Reading a nanobody interface on peptidoglycan-associated lipoprotein

The surface in question belongs to peptidoglycan-associated lipoprotein from Gammaproteobacteria. The nanobody covers a hydrophobic patch where a helix meets a strand, along with a neighbouring stretch rich in arginine and lysine.

Target sequence: MLTLTSCVANPSYKVTVEGHADERGTPEYNISLGERRANAVKMYLQGKGVSADQISIVSYGKEKPAVLGHDEAAYAKNRRAVLVY

Starting nanobody: QVQLQESGGGLVQAGGSLRLSCAASGRTDSILSVGWFRKAPGKEREFVAAINLVTDRTYYADSVKGRFAFSRDNAKNTVYLQMNSLKPEDTAVYYCVAANAVFDEPGYEDMYNYWGQGTQVTVSS

Computed backbone of the complex, before any changes:
């Protein structure tokens, strides 16, 4: 089992949680929504033993879509929280 | 940095059961979502099931609801798909998938960063 490479086992590892929204709604609402998504993931990681100082969160709102498009499939892919190393 | 290994596939008679396993290794704390897709001959690859590890919510395709069930063993970094009441139309290669992200509707294959090699399930009529 290779679990020793996780952030819990390696205090010097850092991770960023990016929060994202689809294009619908105001910029302020979308930033706030992204923040809530990212914070939920941060809390989950802390519950698994990752230290708060290893975790950064950022919300991009609608500004960094995973896919371009205006249909429900695109919106579903853009409504996300993502780990970045 | 995440590797997925499926096992548990095989040949079974209609009405039977199989349990698929997916063992994860590498940076497994980066996994926030796990799921299963399947590819049958002559059909497009389709969503079977997923779990959001942040919320523990599970999702199933309509064709498998009530017959397939997720479970997991966090100590072994392994998820299982219990497949009951199998039908010939369940015959497919089953792929374990994982993502470093969570989604509200996790049924699209391009949401998943990591794919296993697949395990064949064959249900004889």
């Amino acid at each position: 089992m290779l679990t020793l490479t996780s952030c819990v086992a390696n205090p010097s590892y850092k991770v960023t949680v990016e929060g994202h929204a689809d294009e619908r709604g105001t910029p302020e609402y979308n930033i706030s929504l992204g923040e809530r998504r990212a914070n939920a993931v941060k809390m989950y990681l802390q519950g698994k033993g990752v230290s708060a100082d290893q975790i950064s969160i950022v919300s991009y709102g609608k500004e960094k879509p995973a896919v371009l498009g205006h249909d429900e499939a695109a919106y579903a892919k853009n409504r996300r929280a993502v780990l970045v190393y | 940095q995440v590797q997925l290994q499926e096992s548990g596939g095989g040949l079974v008679q209609a009405g039977g059961s199989l349990r698929l396993s997916c063992a994860a290794s590498g940076r497994t704390d980066s996994i926030l979502s796990v799921g299963w897709f399947r590819k049958a001959p002559g059909k497009e690859r389709e969503f079977v099931a997923a779990i959001n590890l942040v919320t523990d919510r599970t999702y199933y395709a309509d064709s498998v609801k009530g017959r397939f069930a997720f479970s997991r063993d966090n100590a072994k970094n392994t998820v299982y798909l219990q497949m009951n009441s199998l039908k010939p139309e369940d015959t497919a290669v089953y792929y374990c998938v994982a993502a470093n992200a969570v989604f509200d509707e996790p049924g699209y294959e391009d949401m998943y960063n990591y794919w296993g090699q697949g395990t064949q399930v064959t249900v004889s009529s």

Every structure here is modelled, and every effect on binding comes from a computed interface score rather than an experiment. Numbering is sequential along each chain, with no antibody scheme. Substitutions are always in the nanobody, and each trial is compared with the parent, the best design up to that point.

1. Problem: S30 touches target Y85, V54 rests against target A40, V41 and Y44, and D110 forms a salt bridge with target K77. What follows from S to A at position 30, V to P at 54 and D to I at 110? Solution: Computed binding goes down sharply, and no reliable pose emerges. Proline may distort CDR2, and isoleucine cannot pair with a charge, but their effects cannot be separated.

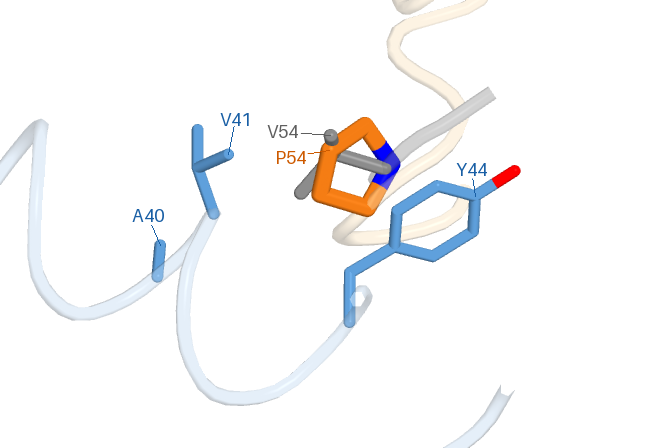
V to P at position 54 beside target A40, V41 and Y44, with the old side chain gray, the new orange and the target blue. These views use one predicted model apiece and draw its polar contacts as dashes; only those that persist from model to model count as bonds in the text.

2. Problem: In CDR3, A101 contacts target V82, while V102 lies against target A81 and shares a backbone hydrogen bond with it. What about A to S at position 101 and V to M at 102? Solution: The pair is predicted to be beneficial and enters the parent. S101 still meets V82, and M102 keeps the A81 contacts while reaching target R37 and V41. That longer reach plausibly outweighs a lost salt bridge between D104 and target R79.

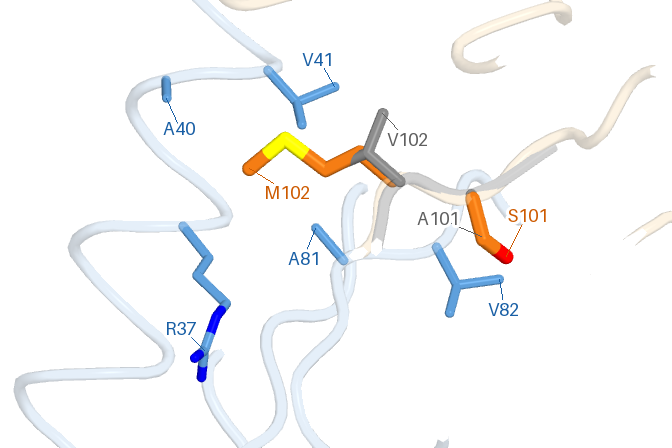
V to M at 102 and A to S at 101, with target R37, V41, A81 and V82.

3. Problem: I31 grazes target Y44, S101 meets target V82, and E105 pairs with target R79 near the like-charged E72. Do I to F at position 31, S to Y at 101 and E to M at 105 help? Solution: The variant is inferior by the score. The rings find no new partners, methionine gives up the salt bridge, and CDR1 leaves target Y85; any of these may contribute.

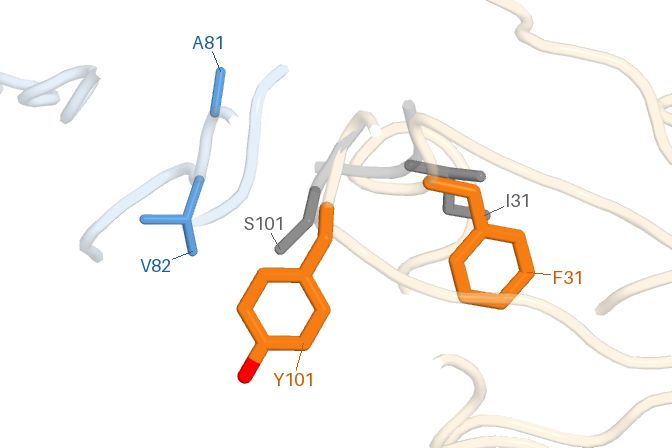
S to Y at 101 and I to F at 31, with target A81 and V82.

4. Problem: V54 sits on the target helix, F103 against target K77 and R80, and D110 pairs with K77. How do V to L at position 54, F to W at 103 and D to E at 110 fare? Solution: Computed binding falls steeply. W103 and E110 keep their partners, but the pose shifts: L54 retains only target Y44, and L32 loses target V41 and Y44. Leucine may fit poorly where valine nestled.

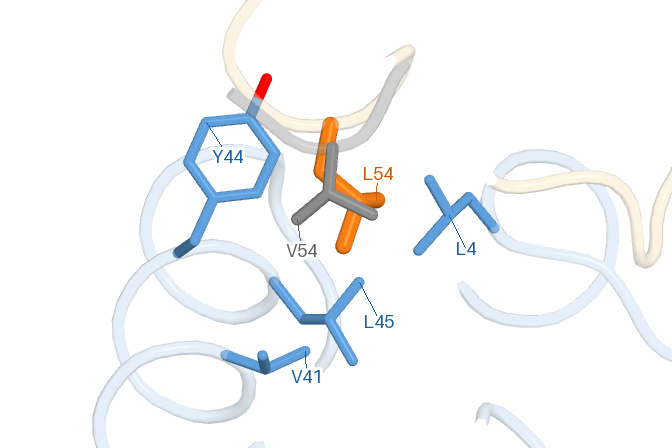
V to L at 54 near target V41, Y44 and L45, the old binder overlaid on the new pose.

5. Problem: G26 brushes target L4, T28 has no stable partner, and L32 lies among target V41, Y44 and L83. What comes of G to Y at position 26, T to Q at 28 and L to Y at 32? Solution: They are predicted to be strongly deleterious. In a shifted pose, Y26 and Q28 hold nothing, while Y32 leaves the helix and hydrogen-bonds to the L83 backbone. Its hydroxyl may be unwelcome in the hydrophobic patch.

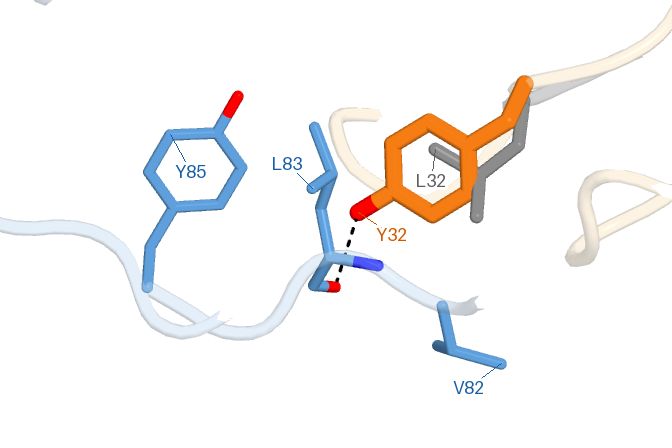
L to Y at 32 near target V82, L83 and Y85, the old binder overlaid on the new pose.

6. Problem: E105 lies between target R79 and E72, one attractive and one repulsive. What does shortening it, E to D at position 105, do? Solution: It is predicted to be neutral, and the parent stays. Aspartate loses the R79 salt bridge and remains near E72, suggesting that this bridge is worth little.

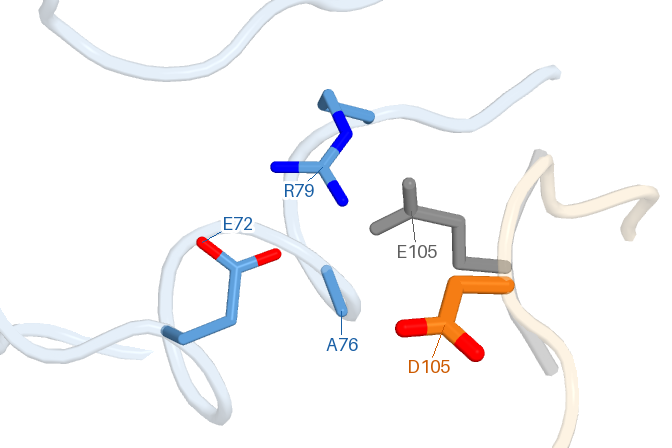
E to D at 105, with target E72, A76 and R79.

7. Problem: L32 occupies the patch formed by target V41, Y44 and L83. How does L to F at position 32 compare? Solution: Computed binding goes up, and F32 is carried forward. The ring keeps those partners and adds target L45, probably filling the patch more completely. CDR1 also trades target Y85 for L4 and T5, and N100 loses a backbone hydrogen bond to L83.

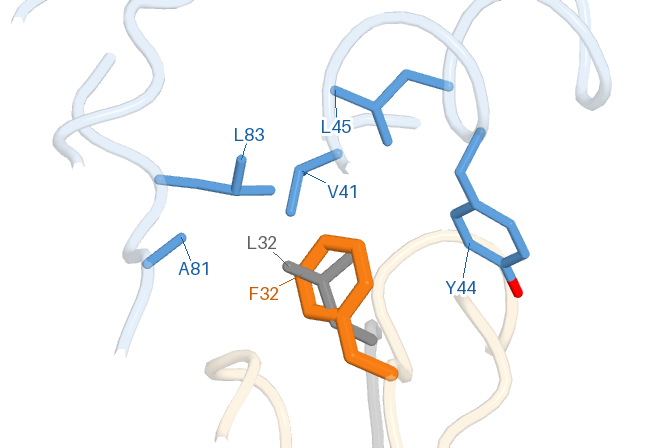
L to F at 32, with target V41, Y44, L45 and L83.

8. Problem: F103 leans on target K77 and R80, and M111 on target A76 and K77. What happens with F to Y at position 103 and M to E at 111? Solution: This pair is inferior by the score. Y103 keeps both partners, whereas E111 makes only glancing contact. Lysine has a long hydrocarbon stem, and covering it may matter more here than offering another charge.

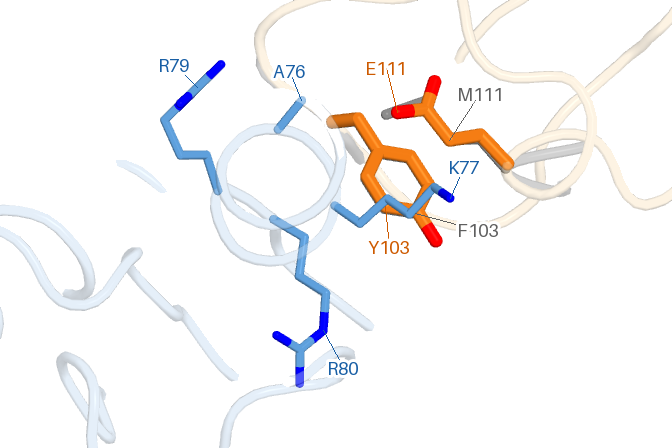
F to Y at 103 and M to E at 111, with target A76, K77 and R80.

9. Problem: In the F32 parent, E105 is near target E72 and lacks the bridge to R79. What does E to D at position 105 do now? Solution: It is predicted to be deleterious. D105 gains the R79 salt bridge but stays near E72, and S30 loses target L4. These contacts do not readily explain the result.

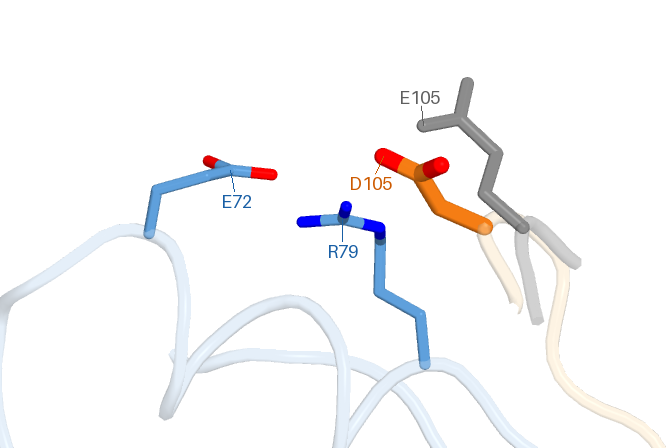
E to D at 105, with target E72 and R79.

10. Problem: L53 in CDR2 contacts target Y44. Does L to Y at position 53 matter? Solution: Computed binding is essentially unchanged, so the parent keeps leucine. Tyrosine meets the same Y44, and its extra bulk apparently adds little.

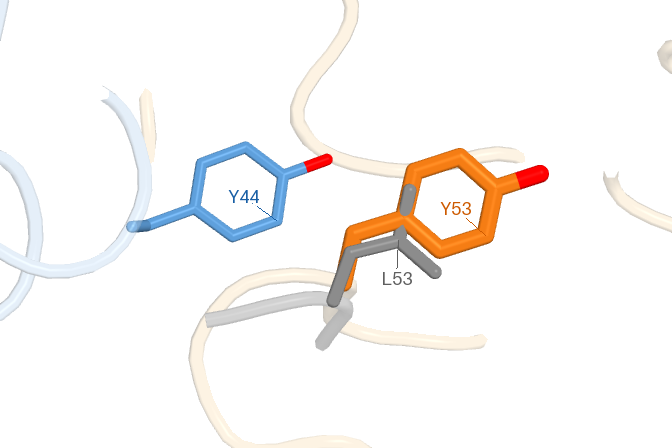
L to Y at 53, with target Y44.

11. Problem: D104 lies along target R37, forms a salt bridge with it and hydrogen-bonds backbone to backbone with target R79. What about D to L at position 104? Solution: Computed binding goes down. Leucine keeps the backbone bond and leans on R79 but abandons R37. With only one substitution, the lost charge pairing is the likely cause.

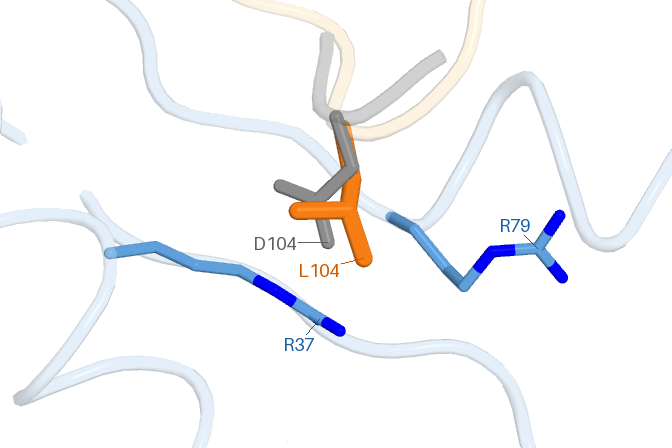
D to L at 104, with target R37 and R79.

12. Problem: F32 fills the hydrophobic patch, and Y108 spans target A73, A76 and K77. What results from F to L at position 32 and Y to T at 108? Solution: The variant is far inferior by the score. L32 gives up target L45, T108 reaches only K77, and D29 releases target L4 and T5. Undoing trial 7 presumably costs something, and the small threonine probably adds to the loss.

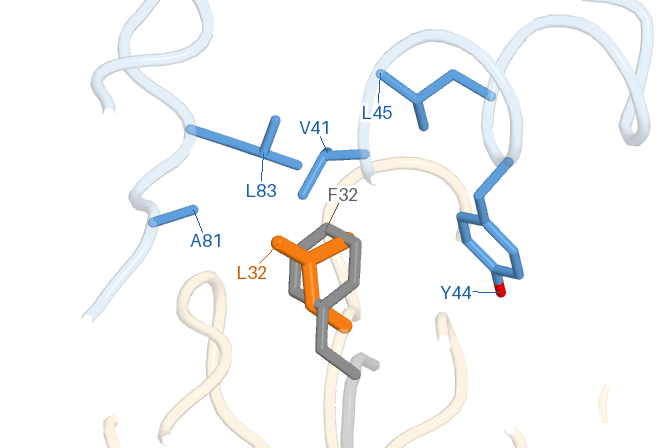
F to L at 32, with target V41, Y44, L45 and L83.

13. Problem: R27 touches target T3, D29 holds target L4 and T5, and F32 sits in the patch. How do R to Y at position 27, D to R at 29 and F to H at 32 fare? Solution: Together they are predicted to be deleterious. The pose moves, Y27 has no lasting partner, R29 turns to target Y85, and H32 keeps only L83. Histidine may be too polar for the patch.

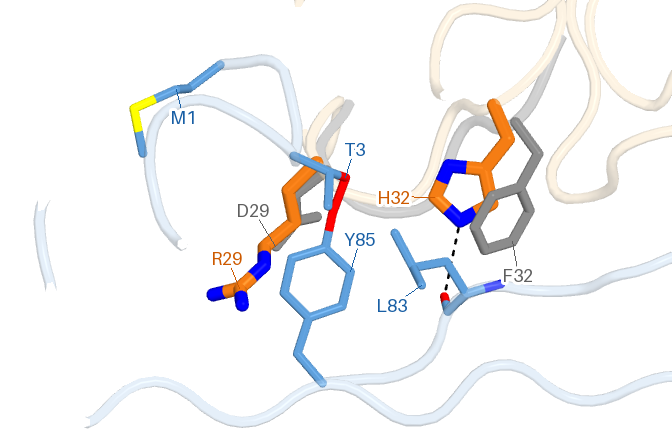
D to R at 29 and F to H at 32 near target T3, L83 and Y85, the old binder overlaid on the new pose.

14. Problem: F32 and M102 both touch target V41, while M102 and D104 both engage target R37. What follows from F to E at position 32, M to R at 102 and D to A at 104? Solution: Computed binding drops heavily, with no trustworthy pose. Plausible causes include a charge on the hydrophobic patch, an arginine beside R37 and the removal of R37's acidic partner.

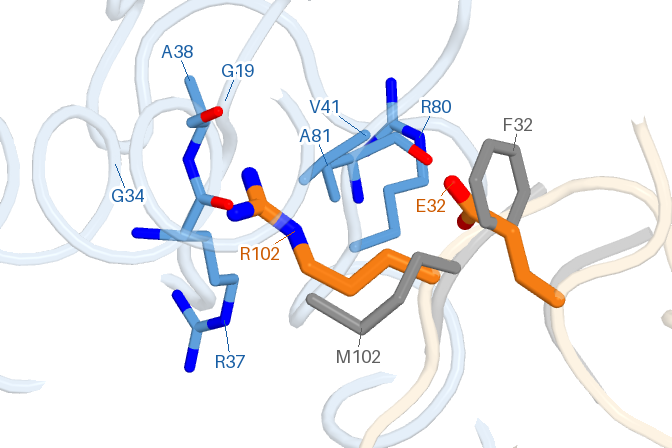
M to R at 102 and F to E at 32 near target R37, V41 and A81, the variant overlaid on the earlier pose.

15. Problem: D29 hydrogen-bonds to target T5, F32 covers the patch, and E105 lies near target E72. What of D to N at position 29, F to W at 32 and E to W at 105? Solution: The score ranks this variant inferior. In an altered pose, N29 makes only faint contacts, W105 has no steady ones, and W32 lies on target L2, L83 and Y85. Tryptophan may be too large for phenylalanine's place.

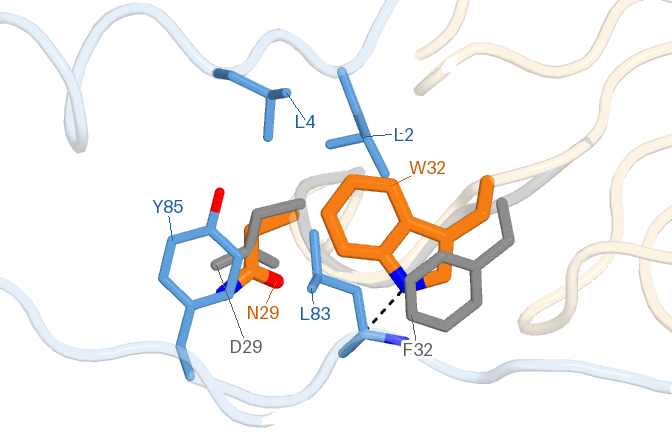
F to W at 32 and D to N at 29 near target L2, L83 and Y85, the old binder overlaid on the new pose.

16. Problem: D29 grips target L4 and T5, and V54 meets target A40, V41 and Y44. What do D to S at position 29 and V to L at 54 bring? Solution: The predicted effect is strongly deleterious. S29 loses that grip, L54 slides to target Y44 and L45, and F32 comes off V41 and Y44. The similar shift in trial 4 casts suspicion on leucine, though neither trial isolates it.

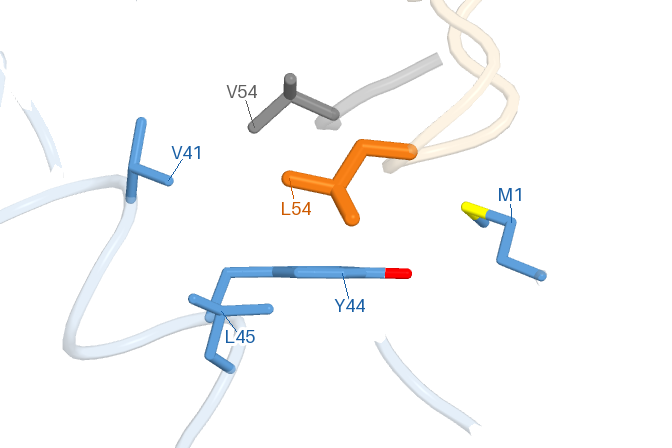
V to L at 54 near target V41, Y44 and L45, the old binder overlaid on the new pose.

17. Problem: R27 contacts target T3, L53 meets target Y44, and S101 skims target A81 and V82. Do R to D at position 27, L to F at 53 and S to L at 101 matter? Solution: The set is predicted to be neutral and is not kept. D27 hydrogen-bonds to target T5, F53 stays on Y44, L101 meets V82, and D29 pairs with target K48. These positions seem tolerant, unless gains and losses cancel.

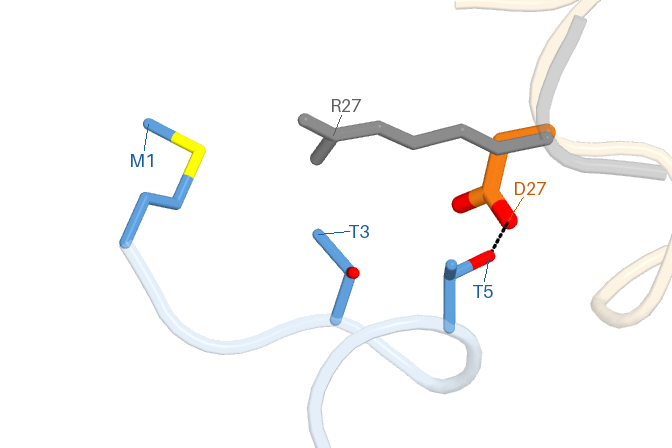
R to D at 27, with target M1, T3 and T5.

18. Problem: S30 touches target L4, F32 occupies the patch, and D110 pairs with target K77. What about S to T at position 30, F to I at 32 and D to Y at 110? Solution: Computed binding goes down a long way. The binder shifts, T30 moves to target Y85, I32 retains only target L83, and Y110 touches K77 without a salt bridge. Poorer filling and lost charge pairing probably both count.

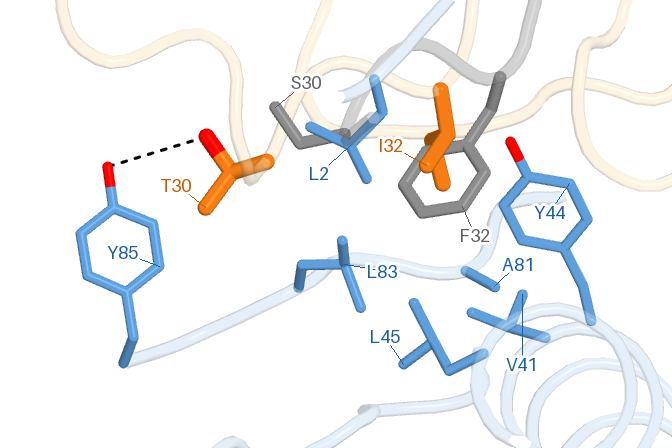
F to I at 32 and S to T at 30, with target V41, Y44, L83 and Y85.

19. Problem: D29 holds target L4 and T5, L53 contacts target Y44, and E105 sits near target E72. What comes of D to R at position 29, L to Y at 53 and E to D at 105? Solution: The variant is superior by the score, and all three are kept. R29 stretches across target L4, V8 and K48, hydrogen-bonding to the K48 backbone. Y53 stays on Y44, and D105 pairs with R79, clear of E72. Neither of those two helped alone, so R29 is the likeliest contributor, although it is not isolated and did not rescue trial 13.

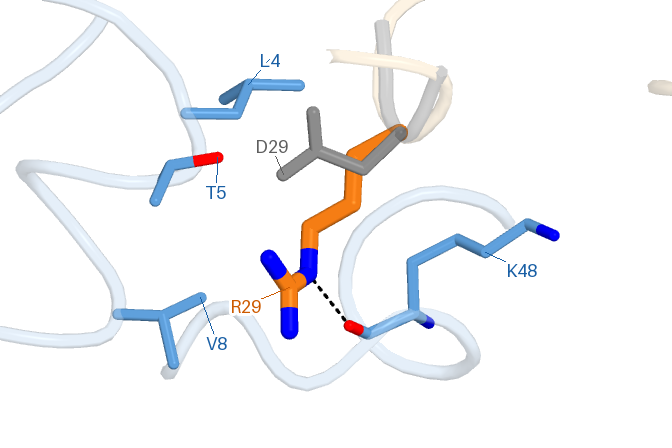
D to R at 29, with target L4, T5, V8 and K48.

The design from trial 19 is the best overall, with a confidently modelled interface and far better computed binding than the start. It carries R29, F32, Y53, S101, M102 and D105.

Final nanobody: QVQLQESGGGLVQAGGSLRLSCAASGRTRSIFSVGWFRKAPGKEREFVAAINYVTDRTYYADSVKGRFAFSRDNAKNTVYLQMNSLKPEDTAVYYCVAANSMFDDPGYEDMYNYWGQGTQVTVSS

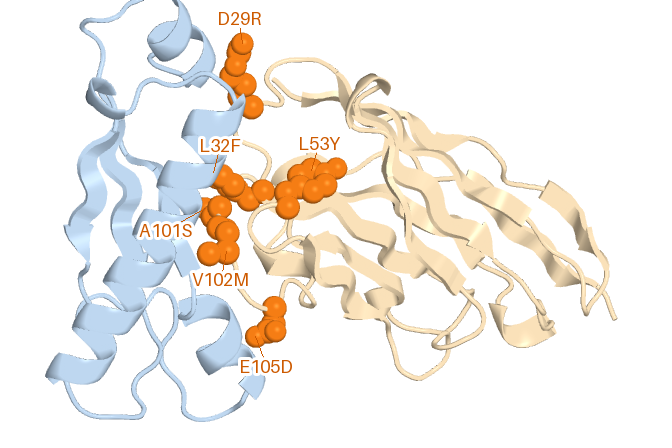
The final complex, target pale blue and binder pale orange, with side chains that differ from the start as orange spheres.

What does this target want? The predictions favor phenylalanine at binder position 32, against target V41, Y44, L45 and L83, with a compact valine at 54 and a long methionine at 102 sharing V41. On the basic stretch, they favor an acid at 104 for target R37. Less directly, they support an acid at 110 and hydrophobic bulk at 103, 108 and 111 around target K77. Arginine at 29 appears useful alongside F32, whereas 53 is tolerant and 105 depends on context.

The predictions discourage polar, charged or oversized residues at 32, leucine or proline at 54, and removal of the acids facing R37 and K77. Most of these warnings come from combined substitutions, so they remain inferences. Every variant that shifted the pose scored lower, which argues for extending contacts while keeping the binder seated on the hydrophobic patch.